# Reshaping an antibody interface against a T9SS C-terminal domain

The target is a T9SS C-terminal target domain-containing protein from Flavobacteriales, and the sequence used here may be just one domain of it.

Target sequence: MFCRVDLSIYPNPVFEFLHVSVSNDVIGESYQIVNQLGQVVLTGKIDNKNLILDLANIEKGIYILEVQTVKKELFKIL

The binder is an antibody Fv. Its residues carry a VH or VL label and are numbered sequentially along each chain.

Starting design: VH: QVKLVQSGAEVKKPGASVKVSCKASGYNFISLLLAWVRQAPGQGLEWIGEIRIDKDKTNYAQKFQGRATMTADTSTSTVYMELSSLRSEDTAVYYCARVNKSKLNYDVWGQGTTVTVSS VL: DIQMTQSPSSLSASVGDRVTITCQASQDVEDLLNWYQQKPGKAPKLLIYYGDNLQSGVPSRFSGSGSGTDYTFTISSLQPEDIATYYCQQADSDRRTFGGGTKVEIK

The predicted pose of the binder on its target:
């Protein structure tokens, strides 16, 4: 794959709202957030190059944001 | 079909308090994140604060910290904003607005409540 | 709190003119910049969110652009019904702040 594909998140650590920026080639794809036990705690669709994830009701800890099977970002919820 | 309906106009003396209500319908009330914004006559919009109902969490602009208090009554699906120690500068139209939590914008607004503070 | 400097404070233009309004934040707001229209006696109405996204039901003559600290709102062809005051708002901070507003009038 020769396209530049970016996935970025902020803030990290995050308290409430996680900002996610993606390249256009993943618009229409699904995302998931996975905890340390491998459990999916949040899923959704990417419908814009920028999206906001409301994490207020997710337990504090370490998580991975996954977009397709190859794009992953590790982050911490406070 | 989210709808925000606010209480009626208020006239107050300096030093008093006012409590404005915002009744929400067409939405799961517990999931609501609600903002309060005011506008003095001929002036711009001024952010007061936000309340997250399910966490009973409030966040106020620095200017209003200690004077503004937001509360919610789940039995009536109503949010209240109380402003104490009123001054003439508090004369304004007070709006509530729903925060779209996936976009962080204000996509639904109440009709506004006029508060007049005069001696 | 993040200060939003909006300019001009007012403008007057003819029907069909291109209108441009700018908003400058005191720090990078990461494209989380919204634009609202307020007509006299009415509550504000969302037009543009996240810098350049058109809200559903909003005419395509309205647009937003910019990044970082500098954002622009454009009406490509001013219509009589566009007489209003326009406000930018940053939502990057949990204490959201508005610009001072731009009053748009028809000559």
């Amino acid at each position: 794959m020769f396209c530049r594909v970016d996935l970025s998140i902020y803030p990290n650590p995050v308290f409430e709202f996680l900002h996610v920026s993606v390249s256009n080639d993943v618009i229409g794809e699904s995302y998931q957030i996975v905890n340390q036990l491998g459990q999916v705690v949040l899923t959704g669709k990417i419908d814009n190059k920028n999206l906001i994830l409301d994490l207020a009701n997710i337990e504090k800890g370490i998580y991975i944001l996954e977009v397709q099977t190859v794009k992953k970002e590790l982050f911490k919820i406070l | 079909q989210v709808k925000l309906v606010q209480s009626g106009a208020e006239v107050k003396k300096p030093g008093a308090s006012v409590k404005v209500s915002c009744k929400a319908s067409g939405y799961n009330f517990i999931s609501l994140l609600l903002a309060w914004v005011r506008q003095a006559p001929g002036q711009g919009l001024e952010w007061i604060g936000e309340i997250r109902i399910d966490k009973d969490k409030t966040n106020y602009a620095q200017k209003f910290q200690g004077r503004a208090t937001m509360t919610a009554d789940t039995s009536t699906s109503t949010v209240y904003m109380e402003l104490s120690s009123l001054r003439s500068e508090d004369t304004a139209v007070y709006y509530c607005a729903r925060v779209n939590k996936s976009k962080l914008n204000y996509d639904v607004w109440g009709q506004g409540t006029t508060v007049t503070v005069s001696s | 709190d993040i200060q939003m400097t909006q300019s001009p404070s007012s403008l007057s233009a003819s029907v069909g003119d291109r209108v441009t309004i700018t908003c400058q934040a005191s720090q990078d707001v990461e494209d989380l910049l919204n634009w609202y229209q307020q007509k006299p006696g009415k509550a504000p109405k969302l037009l543009i969110y996240y810098g350049d996204n058109l809200q559903s039901g909003v005419p395509s003559r309205f647009s937003g652009s910019g990044s970082g600290t500098d954002y622009t709102f454009t009406i490509s062809s001013l219509q009589p019904e566009d007489i209003a005051t326009y406000y930018c708002q940053q939502a990057d901070s949990d204490r959201r702040t508005f610009g001072g507003g731009t009053k748009v009038e028809i000559k």

The site spans several strands and their adjoining loops. The strands present target Tyr10, Phe17, His19 and Ile52, a largely aromatic and hydrophobic surface. Target Glu16 and Asp54 supply negative charge, while Asn48, Lys49 and Asn50 form a polar stretch.

All structures and all effects on binding described here come from computational prediction, and none has been measured.

## CDR-L3, CDR-H2 and the loops around them

Following VL Asp92→Met and VL Arg96→Asn, the complex shows greatly impaired predicted binding. In the starting CDR-L3, VL Asp92 hydrogen-bonds to target Tyr10, and VL Arg96 only grazes target Phe17. The mutant cannot be placed reliably on the target, so its contacts are unknown. Two charges disappear together, and neither swap can be blamed alone. Both are dropped.

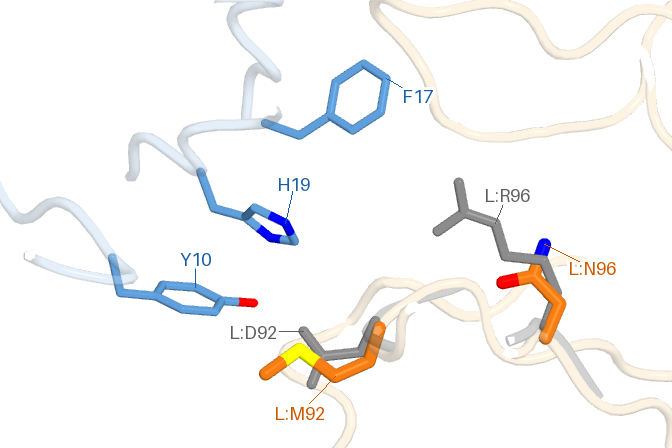
VL Asp92→Met and Arg96→Asn are overlaid on the earlier pose, with old side chains in gray, new ones in orange, and target Tyr10, Phe17 and His19 in blue. Each close-up shows one of several predicted models, with close polar atoms joined by dashes; the description keeps to bonds found in a majority of the models.

Consider VH Asp54→Glu. Relative to the starting design, predicted affinity is neither clearly raised nor lowered. Either acid at this CDR-H2 position hydrogen-bonds to target Asn57, which suggests that the extra methylene is accommodated but adds little. The starting design stays.

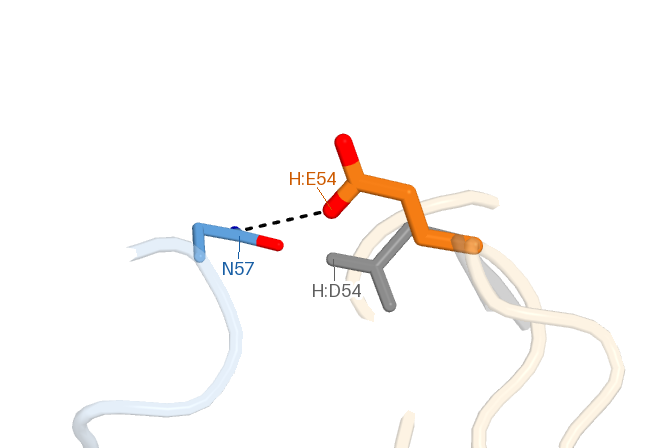
VH Asp54→Glu is shown beside target Asn57.

When VH Ser102→Ala, VL Glu30→Arg and VL Asp92→Ile are introduced, predicted binding improves. VL Ile92 gives up the aspartate's hydrogen bond to target Tyr10 and instead lies against both Tyr10 and His19. In CDR-L1, VL Arg30 rests on target Tyr10 as the glutamate does, while in CDR-H3, VH Ala102 keeps the serine's faint contact with target Ile52. Elsewhere, hydrogen bonds from VH Asp54 to target Asn57 and from VH Lys55 to the backbone of target Ala56 are lost.

Covering aromatic rings with a branched hydrocarbon plausibly costs less than burying a charge there, although the three swaps cannot be separated. This mutant becomes the best design so far.

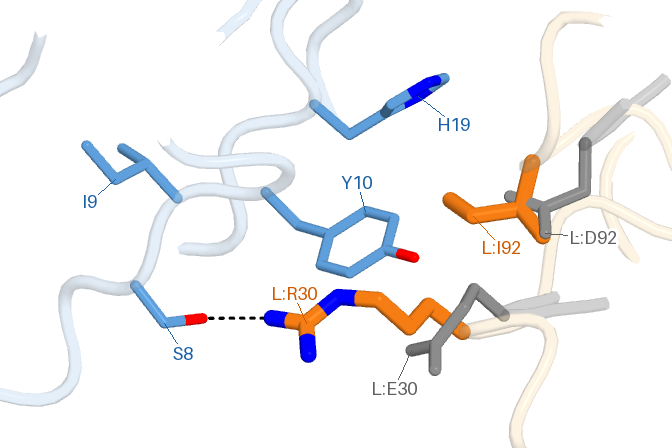
VL Asp92→Ile and Glu30→Arg are shown with target Ser8, Ile9, Tyr10 and His19.

The binder with VL Leu32→Ala is a stronger predicted hit than the best design so far. The CDR-L1 leucine presses against target His19 and Ile52, whereas alanine hardly reaches His19. Meanwhile, the backbone of VL Ala91 gains a hydrogen bond to that histidine. Trimming the side chain may let CDR-L3 settle against the strand, apparently outweighing a new approach of like charges between VL Asp94 and target Glu16. The swap is carried forward.

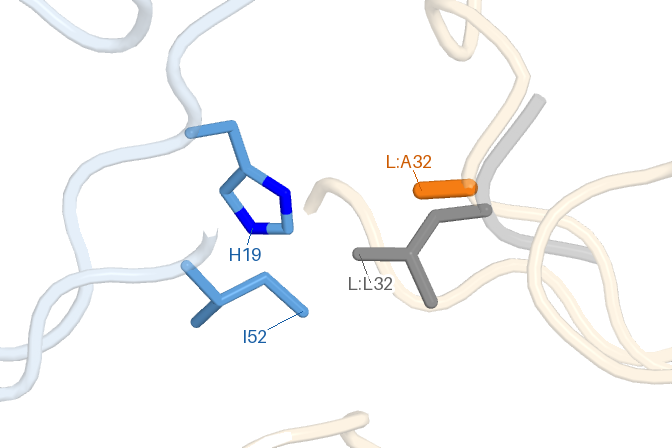
VL Leu32→Ala is shown with target His19 and Ile52.

## The acidic patch and the central strand

Together, VH Arg52→Ser, VH Lys57→His and VH Lys101→Met likely make a much looser binder, according to the prediction. Beforehand, VH Arg52 forms salt bridges with target Glu16 and Asp54, VH Lys57 also pairs with Glu16, and VH Lys101 lies along target Phe17. No dependable arrangement emerges for the mutant. Losing the positive charges that face the acidic patch is a reasonable explanation, though each swap's share is unknown. None is kept.

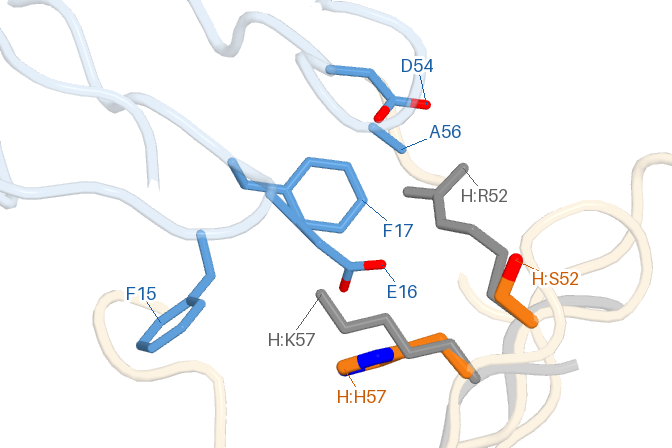
VH Arg52→Ser and Lys57→His are overlaid on the earlier pose, near target Phe15, Glu16, Phe17, Asp54 and Ala56.

Owing to VH Leu33→Met and VL Ala91→His, the modelled complex strengthens. The methionine in CDR-H1 takes over the leucine's contact with target Phe17. VL His91 preserves the hydrogen bond to target His19, which uses the binder's backbone. Further away, VL Asn53 regains a hydrogen bond to target Asn48, and VH Lys55 replaces VH Arg52 against target Ala56 as some other CDR-H2 contacts fade. The swapped residues keep their partners, so their contacts do not explain the gain. Both swaps join the best design so far.

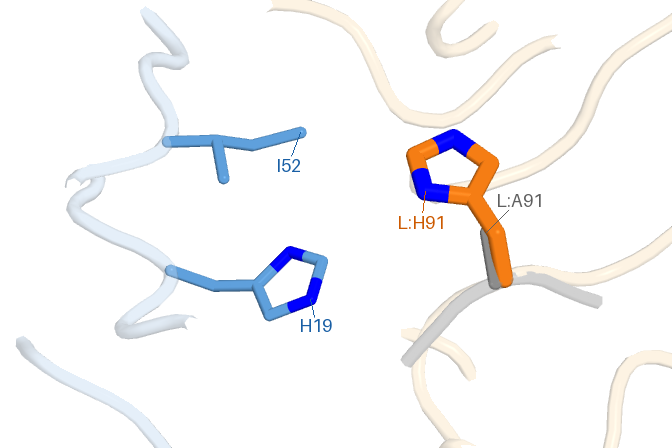
VL Ala91→His is shown with target His19 and Ile52.

## CDR-L2 and the polar stretch

Following VL Tyr50→Val, the complex shows impaired binding in the prediction. The tyrosine spans target His19, Asn50 and Ile52 and hydrogen-bonds to His19. Valine reaches only Asn50. New contacts elsewhere, including a hydrogen bond from VL Asp31 to target Asn50, do not make up the difference. The position seems to benefit from a broad ring with a polar tip, and tyrosine stays.

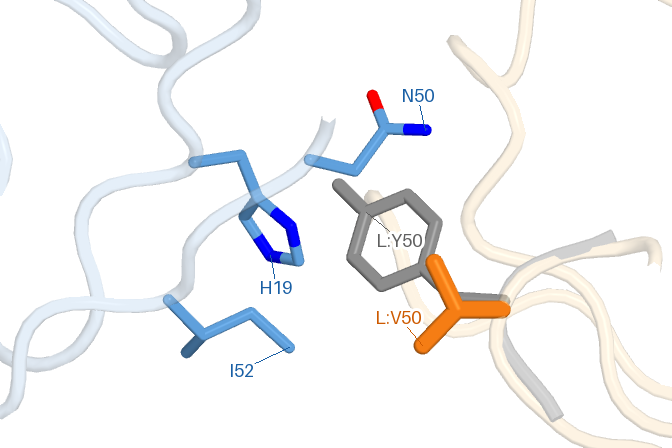
VL Tyr50→Val is shown with target His19, Asn50 and Ile52.

Consider VL Asp52→Leu with VL Arg96→Ser. Relative to the best design so far, computed affinity is sharply lowered. VL Asp52 forms a salt bridge with target Lys49 that leucine cannot make, and the mutant has no trustworthy placement. Both mutants that replace VL Arg96 fare very badly despite its marginal contact with target Phe17. It may help support the binding loops, but it is never changed alone. Both swaps are discarded.

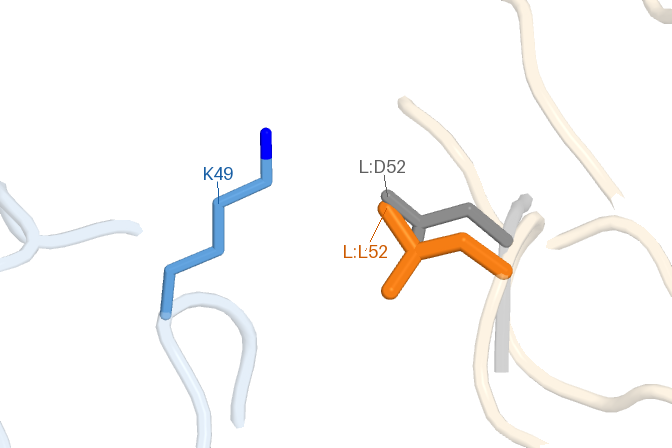
VL Asp52→Leu is overlaid on the earlier pose beside target Lys49.

## CDR-H2 opposite target Glu16

When VH Lys57→Tyr is introduced into the best design so far, predicted binding is left essentially unchanged. The salt bridge to target Glu16 gives way to contacts with target Phe15 and Glu16. The added surface may offset the lost charge pair, or this bridge may contribute little. Lysine is retained.

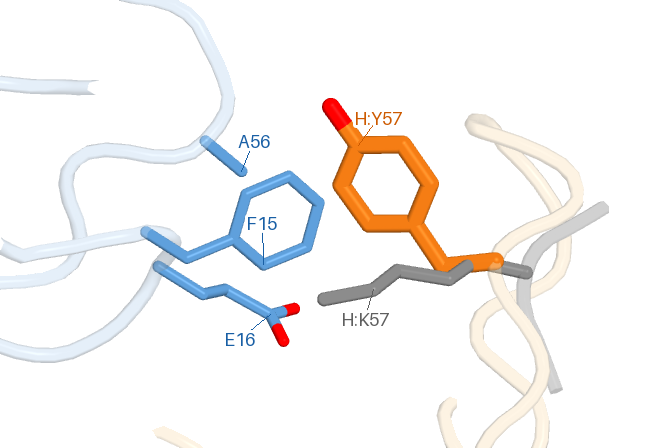
VH Lys57→Tyr is shown with target Phe15, Glu16 and Ala56.

The binder with VH Arg52→Lys is a far weaker predicted hit than the best design so far. Lysine still bridges target Glu16 and Asp54, so the pairings alone do not explain the drop. Arginine's flat guanidinium group can donate hydrogen bonds across a wider span, and it may hold both carboxylates with better geometry than a single amino group. Preserving charge is evidently not enough here, and arginine stays.

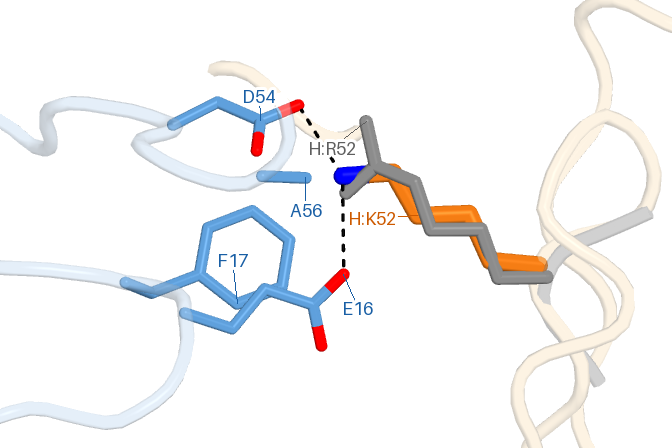
VH Arg52→Lys is shown with target Glu16, Phe17, Asp54 and Ala56.

## CDR-H3 and the VL loops across the aromatic surface

VH Lys101→Pro, VH Leu104→Asn and VL Asp31→Thr are expected to make a far looser binder. In the best design so far, both VH residues lean on target Phe17, VH Leu104 also meets target Ile52, and VL Asp31 only brushes target Lys49 and Asn50. The mutant's position on the target is uncertain. Proline could distort CDR-H3, and asparagine would suit a hydrophobic patch poorly, but neither effect is isolated. The swaps are dropped.

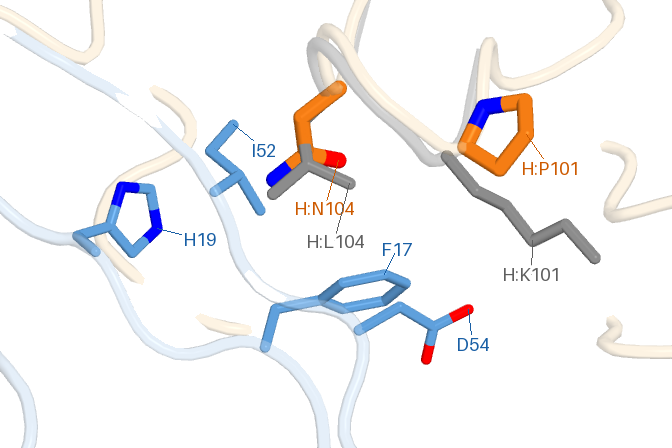
VH Leu104→Asn and Lys101→Pro are overlaid on the earlier pose, near target Phe17, His19, Ile52 and Asp54.

Owing to VL Asn53→Thr and VL Ile92→Val, the modelled complex weakens. Threonine loses the hydrogen bond to target Asn48. Valine, one carbon smaller than isoleucine, still meets target Tyr10 but no longer His19. Hydrogen bonds from VL Arg30 to target Ser8 and from the VL His91 backbone to target His19 also vanish. Even these modest swaps appear to disturb their neighbors, and neither is kept.

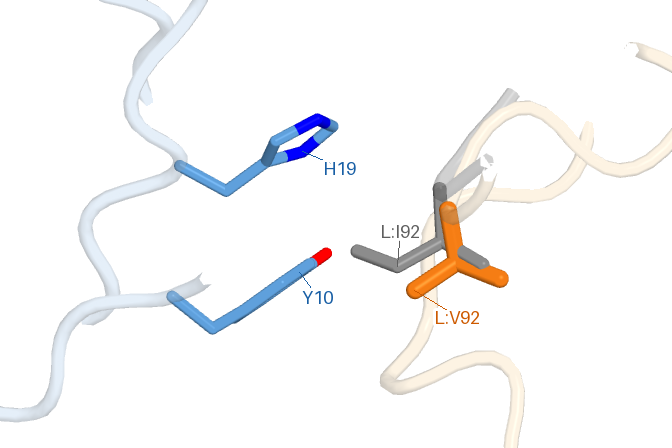
VL Ile92→Val is shown with target Tyr10 and His19.

Following VH Lys57→Arg and VH Leu104→Lys, predicted binding is severely impaired. VH Arg57 maintains the salt bridge to target Glu16. VH Lys104 still contacts target Phe17 and Ile52 and even adds a hydrogen bond to His19, so the contacts offer no obvious cause. Because VH position 57 tolerates tyrosine, suspicion falls on the cost of partly burying a charge at VH position 104, though this remains an inference. The mutant is set aside.

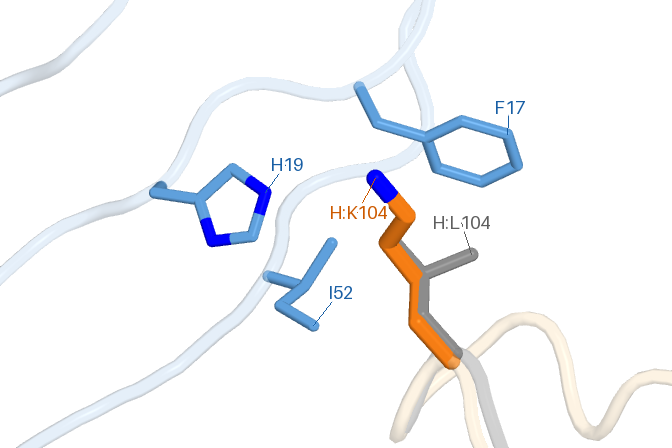
VH Leu104→Lys is shown with target Phe17, His19 and Ile52.

Consider VL Arg30→Met with VL Ile92→Asn. Relative to the best design so far, predicted affinity is lowered. Methionine stays against target Tyr10 but loses the hydrogen bond to target Ser8. Asparagine touches and hydrogen-bonds to Tyr10, yet gives up target His19. The new bond apparently fails to repay those losses, and both swaps are discarded.

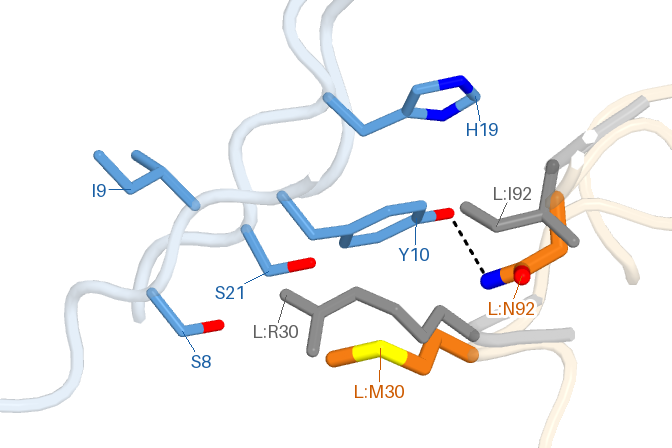
VL Arg30→Met and Ile92→Asn are shown with target Ser8, Ile9, Tyr10, His19 and Ser21.

When VH Ala102→Ile, VL Asp52→Asn and VL His91→Tyr are introduced, predicted binding is greatly weakened. Beforehand, VH Ala102 skims target Ile52, VL Asp52 pairs with target Lys49, and the VL His91 backbone bonds to target His19. The mutant yields no reliable complex to inspect. Neutralizing the aspartate removes a charge pair, and the two larger side chains may crowd the interface. Any of these could contribute, and none is adopted.

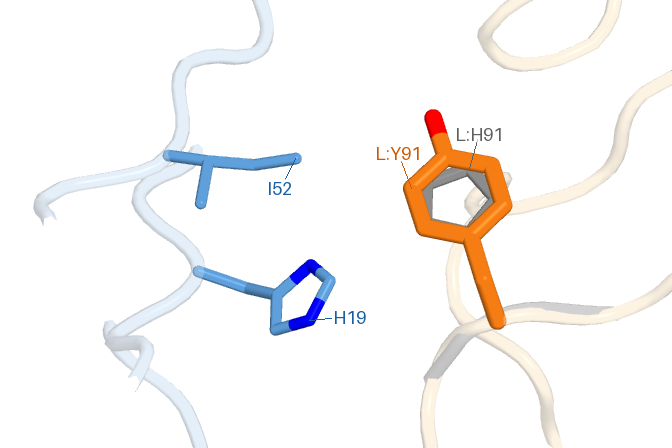
VL His91→Tyr is overlaid on the earlier pose near target His19 and Ile52.

## The interface as a whole

The best design overall carries VH Leu33→Met and Ser102→Ala, together with VL Glu30→Arg, Leu32→Ala, Ala91→His and Asp92→Ile. It is predicted to bind far better than the starting design, and its interface is modelled with confidence.

Final design: VH: QVKLVQSGAEVKKPGASVKVSCKASGYNFISLMLAWVRQAPGQGLEWIGEIRIDKDKTNYAQKFQGRATMTADTSTSTVYMELSSLRSEDTAVYYCARVNKAKLNYDVWGQGTTVTVSS VL: DIQMTQSPSSLSASVGDRVTITCQASQDVRDALNWYQQKPGKAPKLLIYYGDNLQSGVPSRFSGSGSGTDYTFTISSLQPEDIATYYCQQHISDRRTFGGGTKVEIK

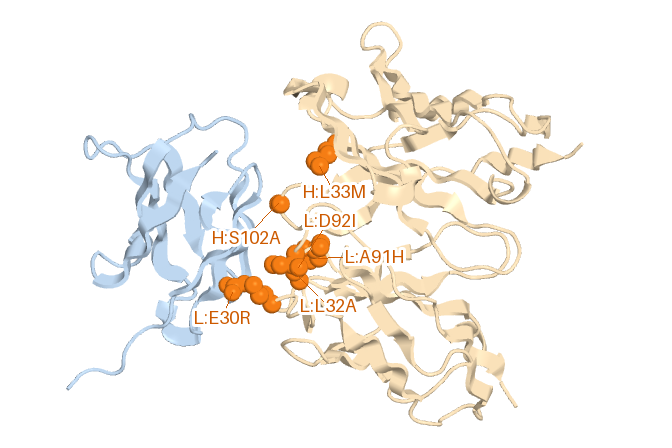
The whole final complex shows the target in pale blue and the binder in pale orange, with side chains that differ from the start as orange spheres.

At target Glu16 and Asp54, the predictions favor arginine specifically at VH position 52, while VH position 57 accepts lysine or tyrosine. Around target His19, they favor tyrosine at VL position 50 and a small residue at VL position 32, which may leave room for the backbone hydrogen bond from VL position 91. These preferences rest on single swaps.

The combined swaps give more tentative guidance. They favor nonpolar side chains over the aromatic surface: VH Met33 and Leu104 at target Phe17, and VL Ile92 spanning target Tyr10 and His19. At the margins they favor matched polar partners, with VL Arg30, Asp52 and Asn53 facing target Ser8, Lys49 and Asn48, respectively.

The predictions argue against replacing VH Arg52, even with lysine, and against shrinking VL Tyr50. With less certainty, they also discourage a polar or charged residue at VH position 104, neutralizing VL Asp52, and replacing VH Lys101 or VL Arg96.